Q: A threonine sits midway along an exposed strand of the target, bacterial nitrogen regulatory protein P-II. How does a 64-residue minibinder engage that site?

Target: MSEEASNNDSSGLDVITVIVQRGKTDPIVKAMTRAGAGGVTIYFGRGTGVRERLGLLGIAIQPEKEIIVTVTPKAITDAVFDATVKAGKLDHPGMGFAYTQDVGRVVGLIPTKKEGDGE

Starting binder: SPIATLQIGGKEVELEGAELLEHEEDFIRLRVKKENLEEVAFALNILALKYSKKPIRFEIEVED

A: All structures and outcomes here are computed predictions, not measurements. Binder strand 5 pairs backbone to backbone with the target strand around that threonine, T41. Binder helix 1 lies over target residues including V15, Y43 and V71.

Q: Any binding benefit from N45->R + E61->A in the binder?

A: None. It's a large predicted liability. In the parent sequence, helix residue N45 hydrogen-bonds to target T41 and the V69 backbone, while E61 on strand 5 forms a salt bridge with target R46. Arginine may be too long, and alanine has no charge, but the mutant cannot be placed reliably and either change could be responsible.

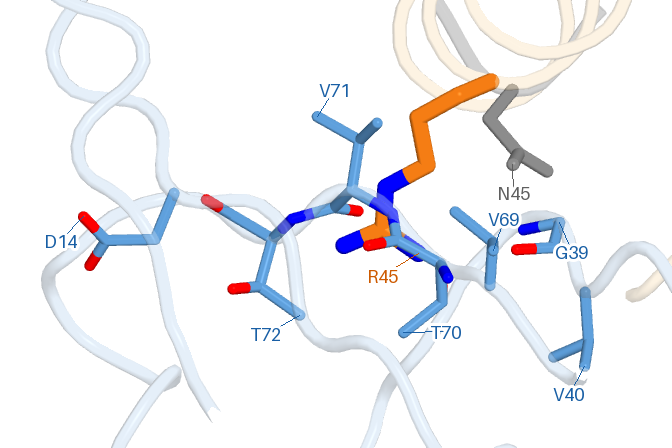
N45->R overlaid on the parent pose near target V40, V69 and V71, with the old side chain gray, the new one orange and target residues blue. Only one of the repeated predictions is pictured each time, with dashes for its possible hydrogen bonds; only those that persist from model to model count as bonds in the text.

Q: Does F58->Y + E59->F leave the target bound more firmly?

A: No, less firmly, by prediction. Both lie on strand 5, where F58 rests against target T41 and E59 against target F44. The added hydroxyl or ring may fit poorly, though the mutant has no dependable pose to show it.

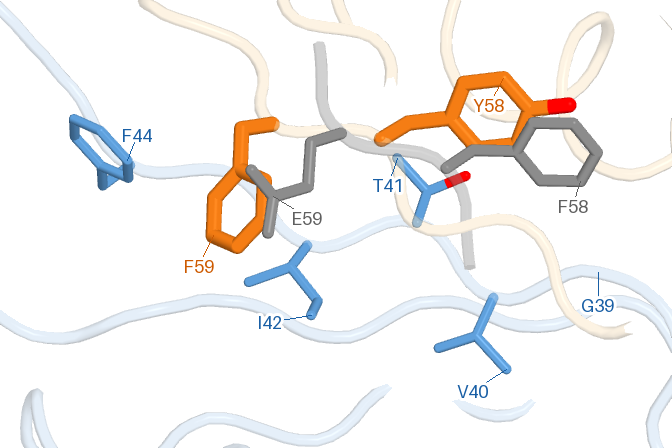
F58->Y + E59->F with target T41, I42 and F44.

Q: Does S1->N + E38->N + V62->M give better affinity than the parent sequence has?

A: No, about equal predicted affinity, so the parent stays. At the end of strand 5, methionine keeps the backbone bond to target F44 and reaches target Y43, which N38 on the helix also grazes. Loop position 1 makes no lasting contact either way.

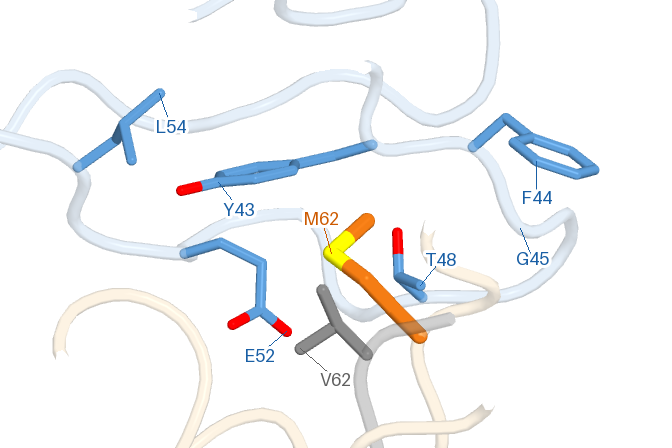
V62->M with target Y43, F44 and L54.

Q: Does I60->L tend to improve or spoil binding?

A: It tends to improve predicted binding, and this mutant becomes the parent sequence. Both residues sit on strand 5 against target T41 and Y43, with backbone bonds to I42 and F44. Leucine branches farther from the backbone, but the unchanged contacts don't explain the gain.

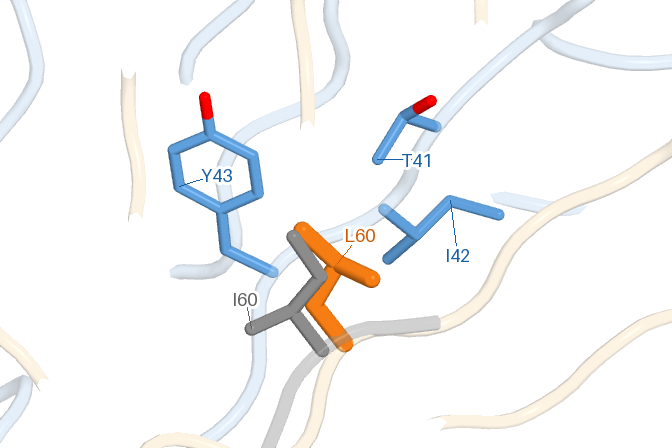
I60->L with target T41, I42 and Y43.

Q: If we make K34->G + P55->A + L60->I, do we lose affinity?

A: Yes, predicted affinity falls. Helix position 34 now brushes target E52, loop position 55 still meets target T33, and position 60 keeps its partners. Some packing appears elsewhere, while binder E59 leaves target F44. Undoing the leucine plausibly contributes, though the other changes may too.

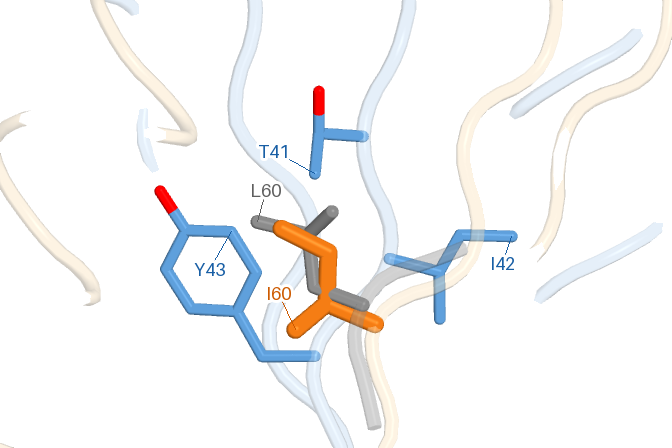
L60->I with target T41, I42 and Y43.

Q: Any binding benefit from E14->N + E16->Q + L60->F?

A: No predicted benefit, no harm. On strand 2, position 14 still only skims the target's tail, and 16 has no stable partner. F60 keeps the packing against target T41 and Y43, so a ring seems tolerated, although backbone bonds to target F44 disappear. The parent keeps L60.

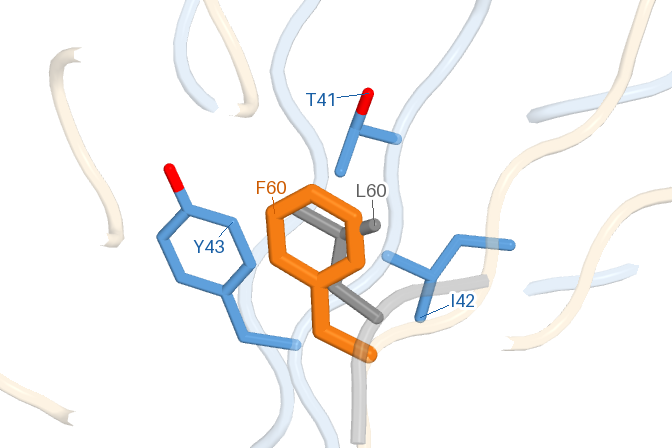
L60->F with target T41, I42 and Y43.

Q: Is the target held more firmly with F58->Y + E61->A?

A: No, it is predicted to be held far less firmly. Y58 retains the strand pairing and the contact with target T41, but A61 gives up target F44 and R46, and binder L60 loses its backbone bond to F44. A poorly accommodated hydroxyl, the shortened side chain at 61, or both could be the cause.

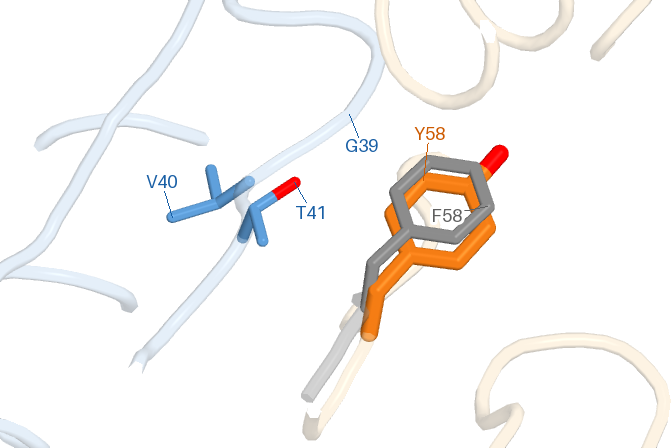
F58->Y with target G39, V40 and T41.

Q: Does N45->S give this binder better affinity?

A: No, far poorer predicted affinity. Serine still touches target V71 but loses the hydrogen bonds to target T41 and the V69 backbone. As the only change, it suggests that being polar is not enough: the site seems to need the reach and geometry of asparagine's amide.

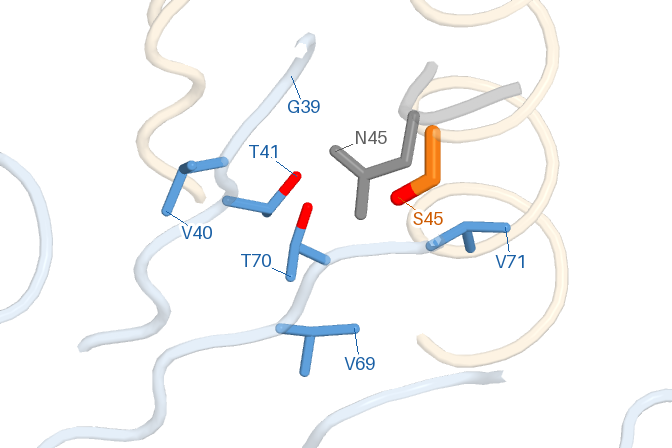
N45->S with target T41, V69 and V71.

Q: Does N45->K tend to improve binding or spoil it?

A: It tends to spoil predicted binding severely, leaving no trustworthy pose. Lysine is longer and charged, and cannot both donate and accept hydrogen bonds as the amide can near target T41 and V69. Together with the serine and arginine mutants, this points to a snug polar site.

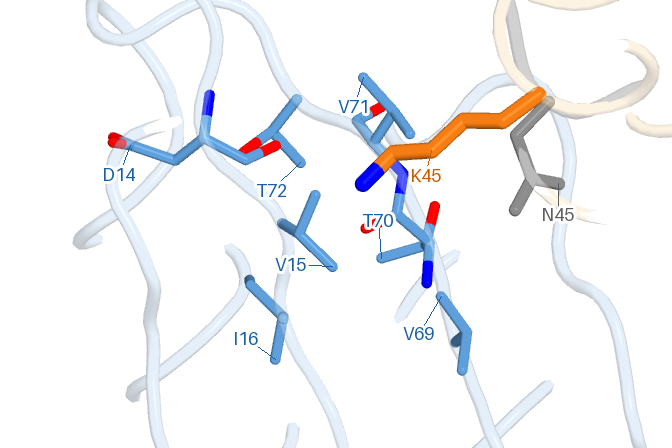
N45->K overlaid on the parent pose near target D14, V69 and V71.

Q: If we make P55->A, do we lose affinity?

A: Yes, computed affinity falls. Alanine touches target T33 just as proline does, so the contacts offer no explanation. Proline's ring restricts the backbone and may steady the loop leading into strand 5.

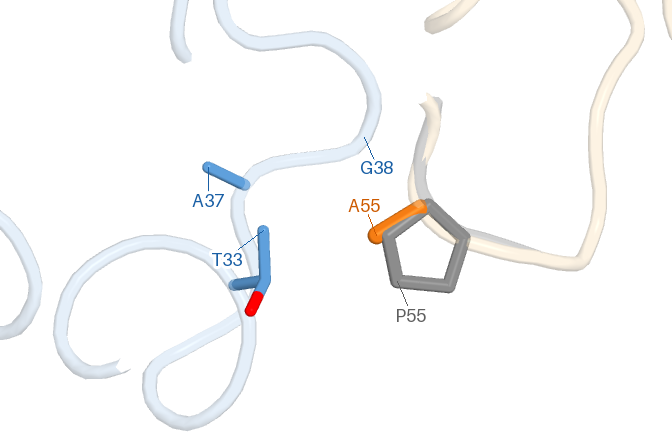
P55->A with target T33, A37 and G38.

Q: Any benefit from P55->F + L60->W?

A: None. It's a major predicted liability, and the binder's placement becomes uncertain. In the parent, P55 meets target T33, and L60 meets target T41 and Y43. Large rings may crowd these spots, or the loop may miss its proline, but the effects cannot be separated.

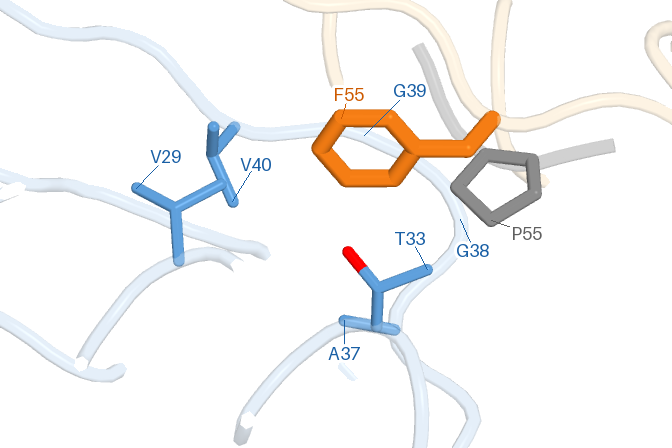
P55->F with target V29, T33 and A37.

Q: Does T5->R + A41->V leave the target bound more firmly?

A: Yes, more firmly in the predictions, and both changes enter the parent sequence. On the helix, valine keeps alanine's contacts with target T41 and Y43 and also reaches V69, though binder N45 loses its bond to that residue's backbone. Position 5 on strand 1 has no lasting contact, so fuller hydrophobic packing at 41 is the likelier, but unproven, cause.

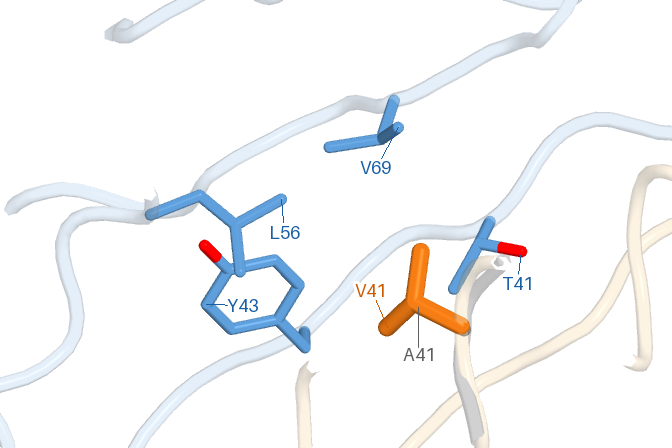
A41->V with target T41, Y43 and V69.

Q: Does E12->P + L60->I give better affinity than this parent has?

A: No, about equal modelled affinity, and neither is kept. P12 on strand 2 just grazes target T112, and I60 has the same partners as leucine. Leucine's earlier advantage may depend on its surroundings or be offset here by the proline.

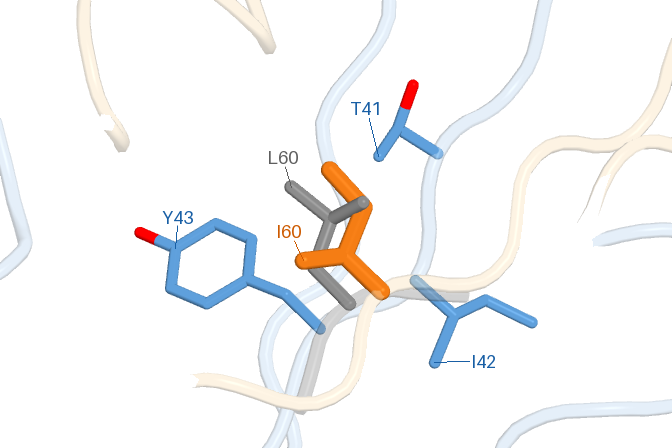
L60->I with target T41, I42 and Y43.

Q: Does E39->V + I56->L + V62->L tend to help or spoil binding?

A: It tends to spoil predicted binding badly, and the binder shifts. At one end of strand 5, L56 loses the backbone bond to target G38. At the other, L62 loses valine's contacts with target Y43, F44 and R46. Helix position 39 remains without a steady partner. The strand seems to loosen at both ends, though no single change can be blamed.

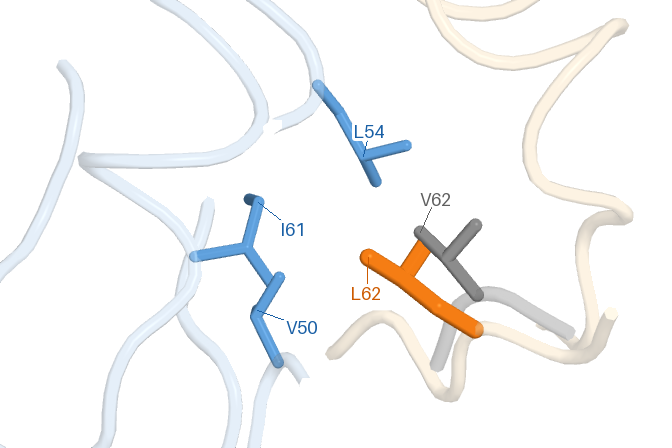
V62->L, with the old binder overlaid on the new pose, near target V50, L54 and I61.

Q: If we make A43->G + V62->I, do we lose affinity?

A: No, predicted affinity is kept, and the parent stays. Helix position 43 trades a faint contact with target L109 for one with I110. I62 still lies against target Y43 but loses the backbone bonds to F44 and R46, suggesting that this end of the pairing is dispensable.

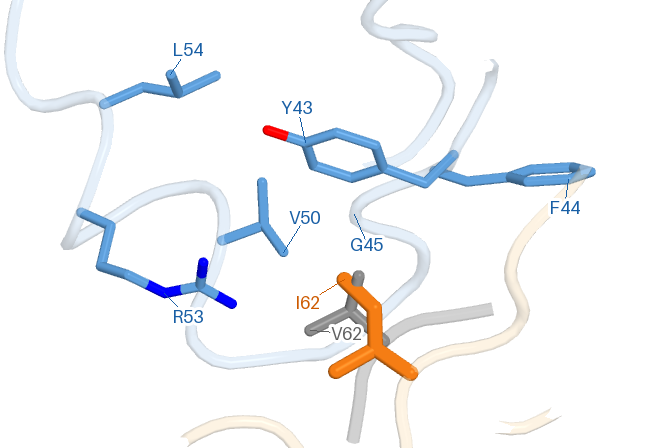
V62->I with target Y43, F44 and G45.

Q: Any binding benefit from G17->N + A43->K + I46->Y?

A: Yes, a predicted benefit, and all are kept. On the helix, K43 hydrogen-bonds to the backbone of target G108, which alanine's methyl cannot do. The larger Y46 keeps target L13 and adds L109, while loop position 17 makes no stable contact. Binder N45 regains its bond to target V69, though some strand 5 contacts go. A better grip around target L109 may explain the gain, but no change is isolated.

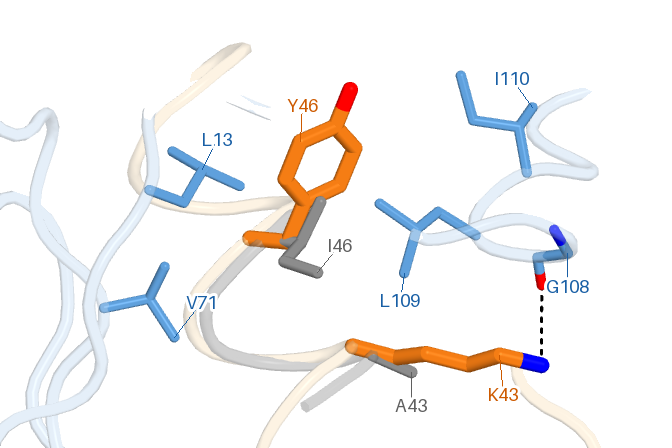
I46->Y + A43->K with target L13, G108 and L109.

Q: Which design comes out best overall?

A: The one carrying T5->R + G17->N + A41->V + A43->K + I46->Y + I60->L. It is predicted to bind far better than the start, with a confidently modelled interface.

Final binder: SPIARLQIGGKEVELENAELLEHEEDFIRLRVKKENLEEVVFKLNYLALKYSKKPIRFELEVED

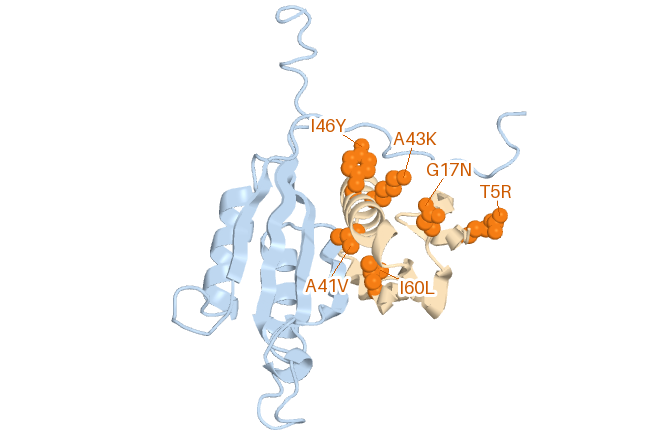
The final complex, with the target pale blue, the binder pale orange and side chains that differ from the start as orange spheres.

Q: What does this target want from a binder?

A: The predictions favor a strand, binder positions 56 to 60, paired with the backbone of target G38, V40 and I42. Proline at 55 leads into it, and F58 and a hydrophobic residue at 60, preferably leucine, cover target T41. On the helix, they favor asparagine at 45, hydrogen-bonded to target T41 and nearby backbone, with F42 against target V15 and V71. Valine at 41, lysine at 43 and tyrosine at 46 also look useful, though each is supported only in combination.

They disfavor serine or long, positively charged residues at 45, and losing the proline at 55. Tyrosine at 58, tryptophan at 60, alanine at 61 and leucine at 56 or 62 deserve caution, since they appear only in combinations with poorer predicted binding.